# Designing a minibinder against ArsR

The target is the regulatory protein ArsR from Fluviicola.

Target sequence: MGSTKKEQYTRIQLDYAGYTKALGHPARISIVEYLNHYPRGKCREFVRLTKLSRSTISQHLNELINAGVVFERYDDWSNDHYYFLNPRARDLFIEIAQIFCNCQPMT

Starting binder sequence: ETVKEAIEKARKRLEKMEDSEDTKLARKLLNGFEEKLEEIGEDEDNPELKKFLYFIVKDLMIFFMN

Predicted structure:
């Protein structure tokens, strides 16, 4: 019965430190920007976009996945993975940005 | 590109957008980021915080202006 708290704990991990680790790199920003325009992306597309190695892109994707910003799914047809934004990624960004800058609460 | 220049770019793009709850929120966030930048000041001992602020401004542009 203890697994429910871990789901809430994941949202808390998208605080200031978690956000910096996930999105504090130009290549990871480029990946997120691409996925905001195109609903699905493949590693090859990110390699072409950034001109970085596949292994480097895989590392960046893992950071985004571990932070909950990007999701990975296996596509049986291509025998490969594709990537897409967490549907709530914008809401998480807004929450973190408001906390960081002490912006006026909406109360 | 500096944090201040990134903020200014974002403001210029917001000026071209139709007023909405989104643009109001984005403008409030940019104001807060600018205040944070001034608190940091010209202190070169905080390069990581300025780097973070730069990327958070870029993310705002991605999520609000794309």
């Amino acid at each position: 019965m203890g697994s429910t708290k871990k789901e809430q704990y994941t949202r808390i991990q998208l605080d200031y430190a978690g956000y910096t680790k996930a999105l504090g790199h130009p290549a990871r920003i480029s990946i997120v920007e691409y996925l905001n325009h195109y609903p699905r992306g493949k590693c090859r597309e990110f390699v072409r976009l950034t001109k970085l190695s596949r292994s480097t892109i895989s590392q960046h994707l893992n950071e985004l996945i571990n932070a909950g910003v990007v999701f990975e799914r296996y596509d049986d047809w291509s025998n490969d993975h594709y990537y897409f934004l967490n549907p709530r990624a914008r809401d998480l960004f807004i929450e973190i940005a408001q906390i960081f800058c002490n912006c006026q609460p909406m109360t | 590109e500096t944090v201040k220049e990134a903020i200014e770019k974002a403001r210029k793009r917001l000026e071209k957008m139709e007023d909405s709850e989104d643009t109001k929120l984005a403008r409030k966030l940019l104001n807060g980021f600018e205040e944070k930048l001034e608190e940091i000041g010209e202190d070169e001992d905080n390069p990581e915080l300025k780097k973070f602020l730069y990327f958070i401004v870029k993310d705002l542009m991605i999520f609000f202006m794309n």

The structures and outcomes below all reflect how a computational model sees the interface, and none comes from an experiment.

## L53V and F64K

In the starting binder, our baseline, L53 rests on the target's F100, and F64 on its R90, F93 and I94. What happens with valine at 53 and lysine at 64?

Prediction: Binding is predicted to be far weaker, and the model cannot place the binder reliably. Shortening one hydrophobic side chain and replacing another with a charge probably removes too much nonpolar contact.

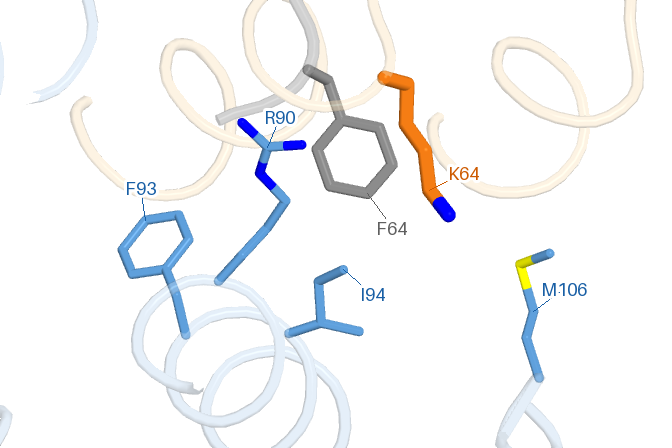
F64K near the target's R90, F93 and I94, with the old side chain gray, the new one orange and target residues blue. The close-ups each come from a single predicted structure, whose polar contacts are dashed; some don't hold up in repeat predictions, and the text doesn't count them.

## K51M and L60M

The binder's K51 only grazes the target's G24, while L60 lies against the target's F93. How does methionine fare at both positions?

Prediction: Predicted affinity decreases. M51 finds no lasting partner, and M60 still meets F93. Elsewhere, the binder's F52 and F55 lose the target's T20 and P26, respectively, and D59 loses its hydrogen bond to the target's Y19, suggesting that the helix sits differently.

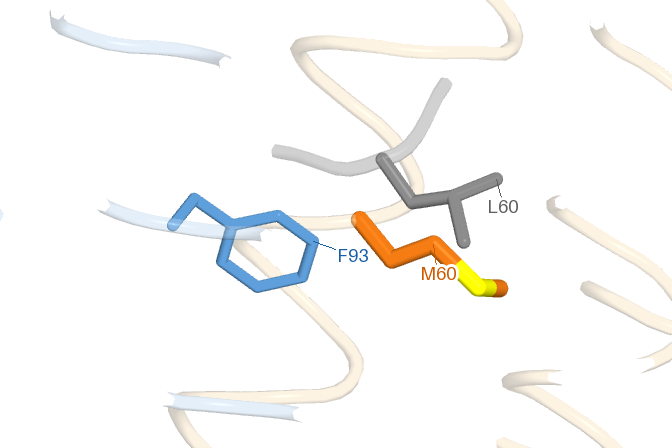
L60M beside the target's F93.

## F33H and I62R

The binder's F33 covers the target's A97 and C101. I62 touches the target's E33 and N36, with a backbone hydrogen bond to N36. What do histidine and arginine do here?

Prediction: The pair is predicted to impair binding severely, leaving no dependable bound structure. Arginine could in principle pair with E33, but making both sites more polar may cost more than that offers.

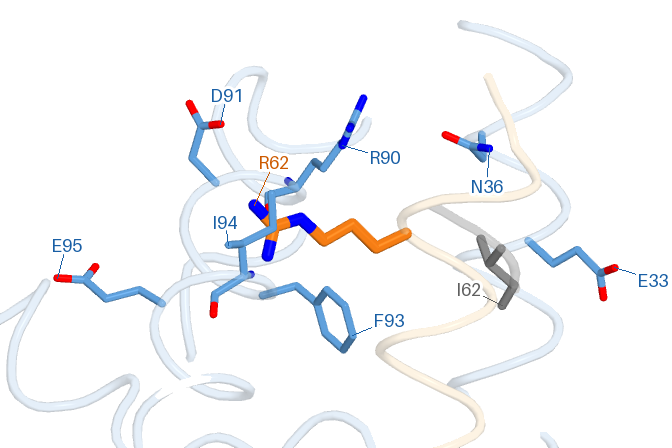
I62R, overlaid on the baseline pose, near the target's E33 and N36.

## F55L and F63L

The binder's F55 spans the target's G24, H25, P26 and I29, and F63 meets its A89, R90 and F93. Can leucines stand in for these rings?

Prediction: Predicted binding is much weaker, with no convincing placement. Leucine is hydrophobic too, so the missing size and flat shape probably matter at one or both sites.

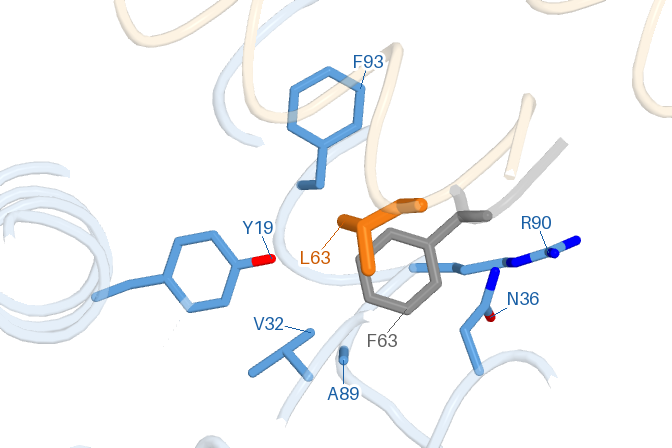
F63L near the target's A89, R90 and F93.

## I56Y and F64V

The binder's I56 sits against the target's F93 and A97, and F64 against its R90, F93 and I94. What if the first grows and the second shrinks?

Prediction: Predicted affinity decreases sharply, and the binder's position becomes uncertain. Tyrosine may crowd the interface, valine may leave a gap, or both.

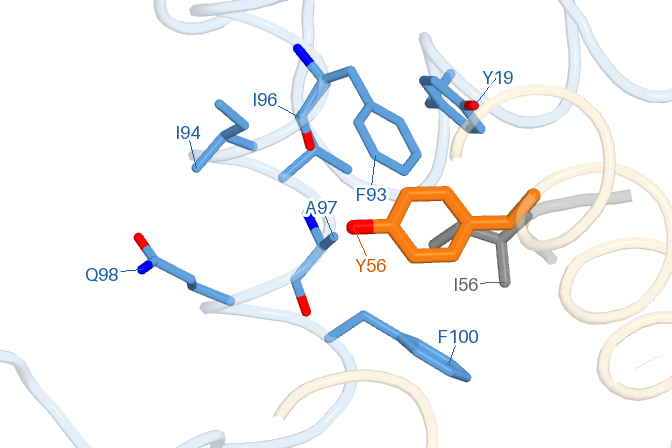
I56Y, overlaid on the baseline pose, near the target's F93, A97 and F100.

## F33M and E35A

The binder's F33 contacts the target's A97 and C101, while E35 has no regular partner on the target. How do methionine and alanine compare?

Prediction: The mutations are predicted to be harmless, though no gain, and the baseline stays. M33 keeps only C101, A35 stays out of contact, and the binder's D59 picks up the target's L23. A flexible hydrophobic side chain seems adequate at 33.

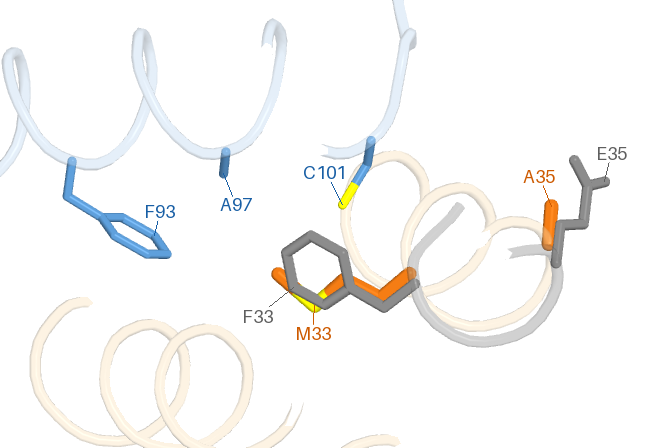
F33M and E35A, with the target's F93, A97 and C101.

## F55Y and D59L

The binder's F55 lies over the target's G24, H25, P26 and I29. D59 hydrogen-bonds to the target's Y19 and touches its F93. What follows from adding a hydroxyl at 55 and replacing the acid with leucine?

Prediction: The pair is predicted to improve binding greatly, and this variant becomes the baseline. Y55 keeps the ring's contacts and adds the target's L23. L59 gives up the hydrogen bond but nestles among the target's L23, I29 and F93. Burying leucine in place of a charge plausibly suits this oily patch, although the two mutations share the credit.

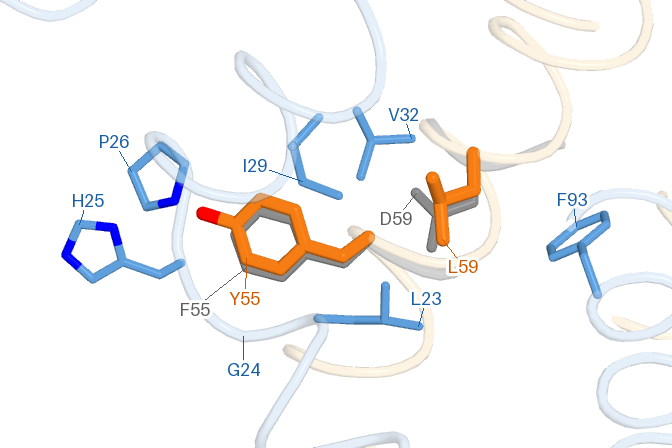
F55Y and D59L with the target's L23, G24, H25, P26, I29 and F93.

## K36R and L60R

The binder's K36 leans on the target's F100, and L60 on its F93. What does arginine bring to each?

Prediction: Predicted binding is far weaker, and no reliable complex emerges. K36R preserves a charge, so the likelier cause is L60R, which introduces one against an aromatic surface.

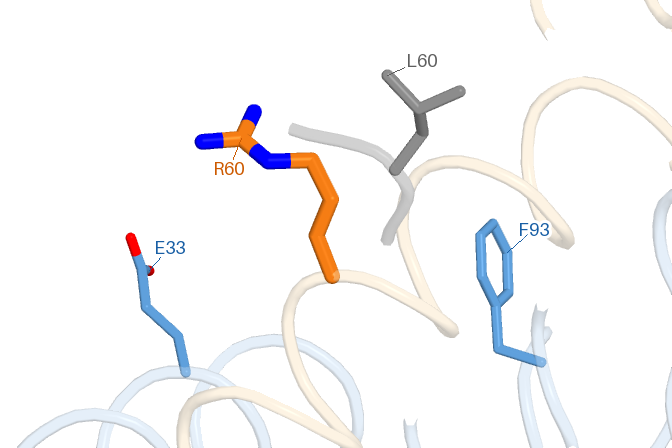
L60R, overlaid on the baseline pose, near the target's E33 and F93.

## L49Q and I56L

The binder's L49 touches the target's F100, and I56 its F93 and A97. How do a polar residue at 49 and a differently branched one at 56 work together?

Prediction: Predicted affinity increases, and both mutations join the baseline. Q49 still touches F100, while L56 keeps F93 and trades A97 for F100. The binder's K36 and F52 gain the target's C101 and I96, respectively, though L29 slips off A97. Leucine may fit better between the two target rings, and it also favors a helix more than isoleucine does.

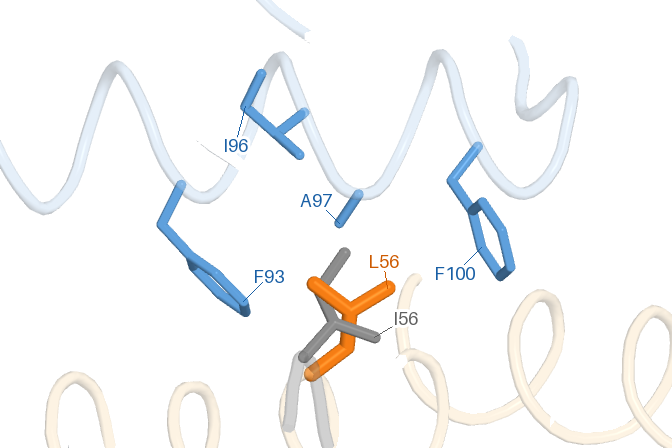
I56L among the target's F93, I96, A97 and F100.

## Y55F and L59F

The binder's Y55 now covers the target's G24, H25, P26 and I29, and L59 its L23, I29 and F93. What about phenylalanine at both?

Prediction: This is predicted to weaken binding. F59 additionally reaches the target's V32, and the binder's F52 gains the target's Y16 and Y19, but F55 gains L23 while losing H25 and P26. The bulkier residue at 59 may displace its neighbor, or the missing hydroxyl may matter.

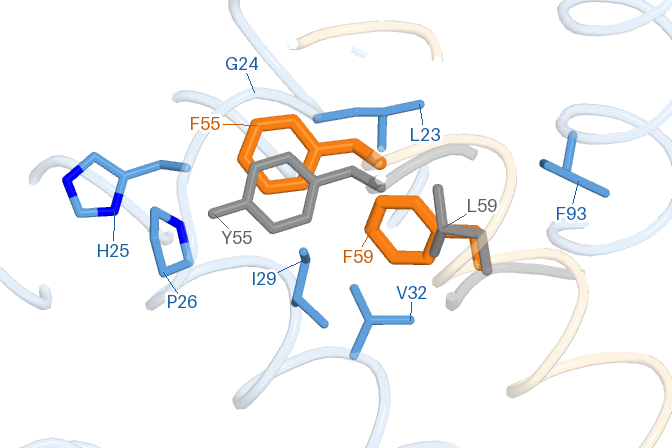
Y55F and L59F with the target's L23, H25, P26, I29, V32 and F93.

## R13K and L25Q

The binder's R13 makes no consistent target contact, and L25 touches the target's I94. What changes with lysine and glutamine?

Prediction: Predicted affinity is essentially unchanged, so neither is kept. K13 stays off the interface and Q25 still meets I94, suggesting that this contact tolerates a polar side chain.

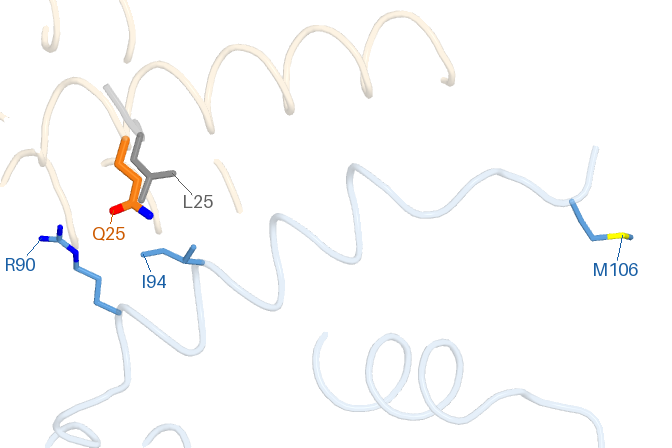
L25Q near the target's R90 and I94.

## Y55F and I62V

The binder's Y55 rests on the target's G24, H25, P26 and I29, and I62 on its E33 and N36. What happens when one loses a hydroxyl and the other a methyl group?

Prediction: The pair is predicted to be harmful to binding. Both residues keep their contacts, including the backbone hydrogen bond from 62 to N36, and the binder's F52 adds the target's Y16. The contacts do not explain the decline, though Y55F has now appeared in two variants predicted to bind more weakly.

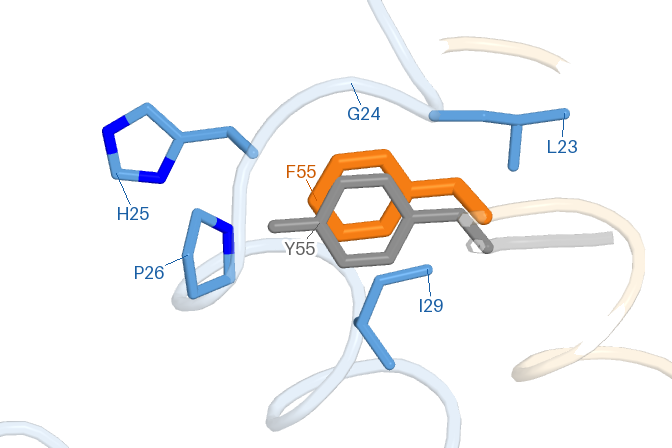
Y55F beside the target's G24, H25, P26 and I29.

## L29E and F63I

The binder's L29 only skims the target's F93, I94, A97 and Q98, while F63 lies against its N36, A89, R90 and F93. How do glutamate and isoleucine fare?

Prediction: Predicted affinity decreases steeply. E29 hydrogen-bonds to Q98 and the binder's F33 reaches F93, but I63 retains only R90 and F93. Isoleucine probably underfills the space the ring occupied, and the new charge may also cost something.

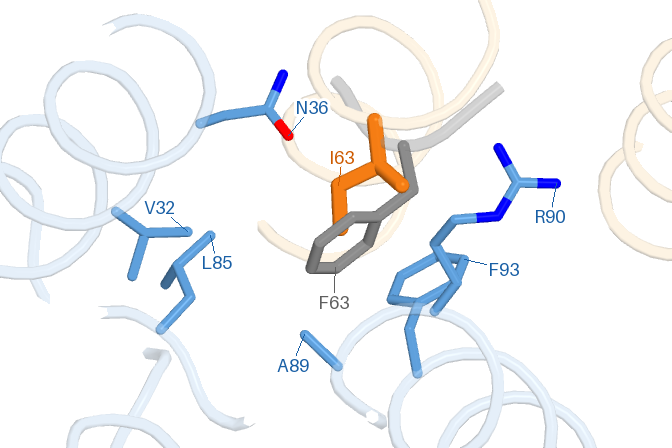
F63I near the target's N36, A89, R90 and F93.

## F33Y and Y55L

The binder's F33 meets the target's A97 and C101, and Y55 its G24, H25, P26 and I29. What if 33 becomes tyrosine and 55 becomes leucine?

Prediction: Predicted binding is weaker. Y33 keeps its partners and the binder's L56 gains A97, but L55 touches only the target's L23 and I29. Leucine seems too small to cover the stretch from G24 to P26.

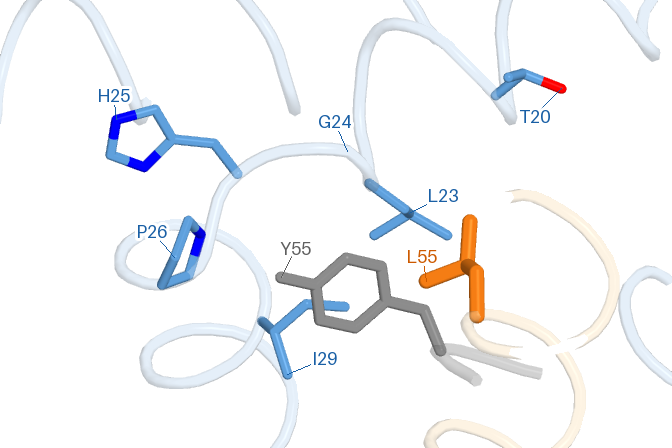
Y55L with the target's L23, G24, H25, P26 and I29.

## L53H and I62E

The binder's L53 touches the target's F100, and I62 its E33 and N36. How does the interface respond to histidine and glutamate?

Prediction: Predicted binding stays about level, and the baseline stands. H53 still meets F100. E62 keeps the backbone bond to N36 and hydrogen-bonds to the target's H37, but sits near the like-charged E33, which now forms a salt bridge with the binder's K58. These effects, along with small packing shifts elsewhere, may cancel.

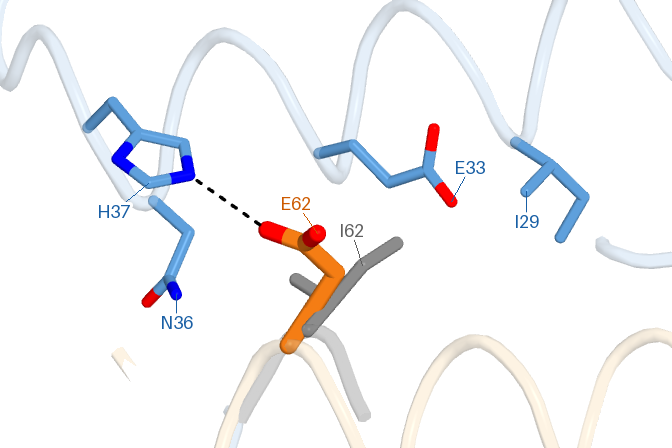
I62E near the target's E33, N36 and H37.

## L53F and F63T

The binder's L53 contacts the target's F100, and F63 its N36, A89, R90 and F93. What follows from a ring at 53 and a small polar residue at 63?

Prediction: The mutations are predicted to impair binding heavily. F53 hardly reaches F100, and T63 holds only R90, partly through a backbone hydrogen bond. The binder's K28 and L29 gain contacts, but its K36, F52 and L56 lose the target's F100, I96 and F93, respectively. Losing the ring at 63 may let the whole binder shift.

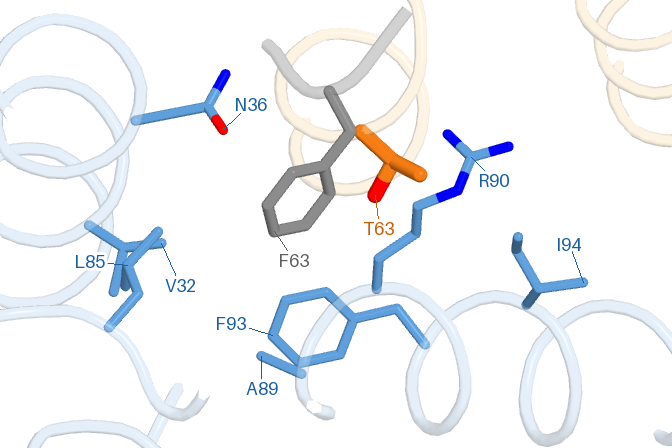
F63T near the target's N36, A89, R90 and F93.

## F52M and F63M

The binder's F52 sits against the target's T20, I96 and F100, and F63 against its N36, A89, R90 and F93. Can methionine replace both rings?

Prediction: Predicted binding is much weaker. M52 loses I96 and M63 loses N36, although the binder's F33 gains F93. Flexible chains probably fill these sites less snugly than rigid rings do.

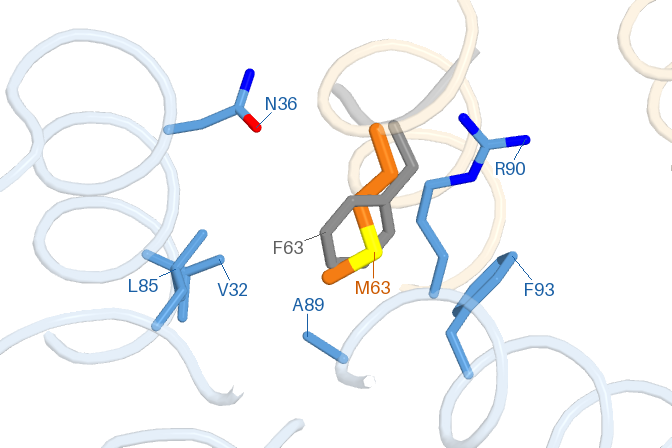
F52M's partner mutation, F63M, near the target's N36, A89, R90 and F93.

## What the predictions favor for this target

The best design carries L49Q, F55Y, I56L and D59L. It is predicted to bind far more strongly than the starting binder, with a confidently modelled interface.

Final sequence: ETVKEAIEKARKRLEKMEDSEDTKLARKLLNGFEEKLEEIGEDEDNPEQKKFLYYLVKLLMIFFMN

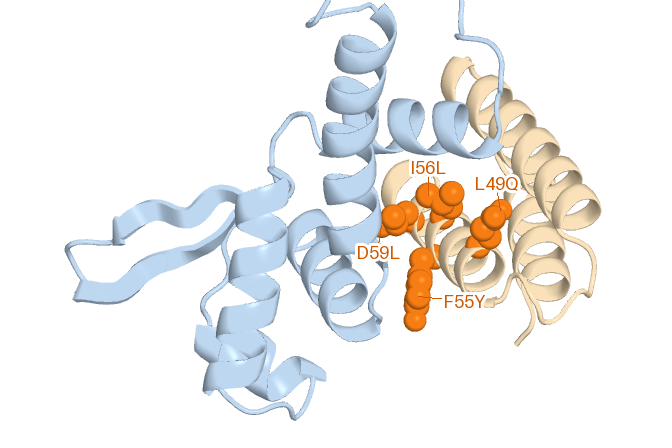
The final complex, with the target pale blue, the binder pale orange and the mutated side chains as orange spheres.

The predictions favor a largely hydrophobic face, mostly on the binder's third helix, covering the target's L23 to I29 region and its F93 to C101 stretch. Since mutations came in pairs, each single-position preference is an inference.

Favored at the center of the binder's face are tyrosine at 55, over the target's G24 to P26, and leucines at 56, 59 and 60, around the target's F93. Phenylalanine is favored at 52, 63 and 64, especially 63, where every replacement comes with a large predicted loss.

The margins appear more forgiving: binder positions 25 and 49 accept glutamine, 33 methionine, 53 histidine and 62 glutamate. The predictions argue against charges at 59, 60 or 64, larger rings in place of the leucines at 56 and 59, and trading aromatic side chains at 55 or 63 for smaller ones.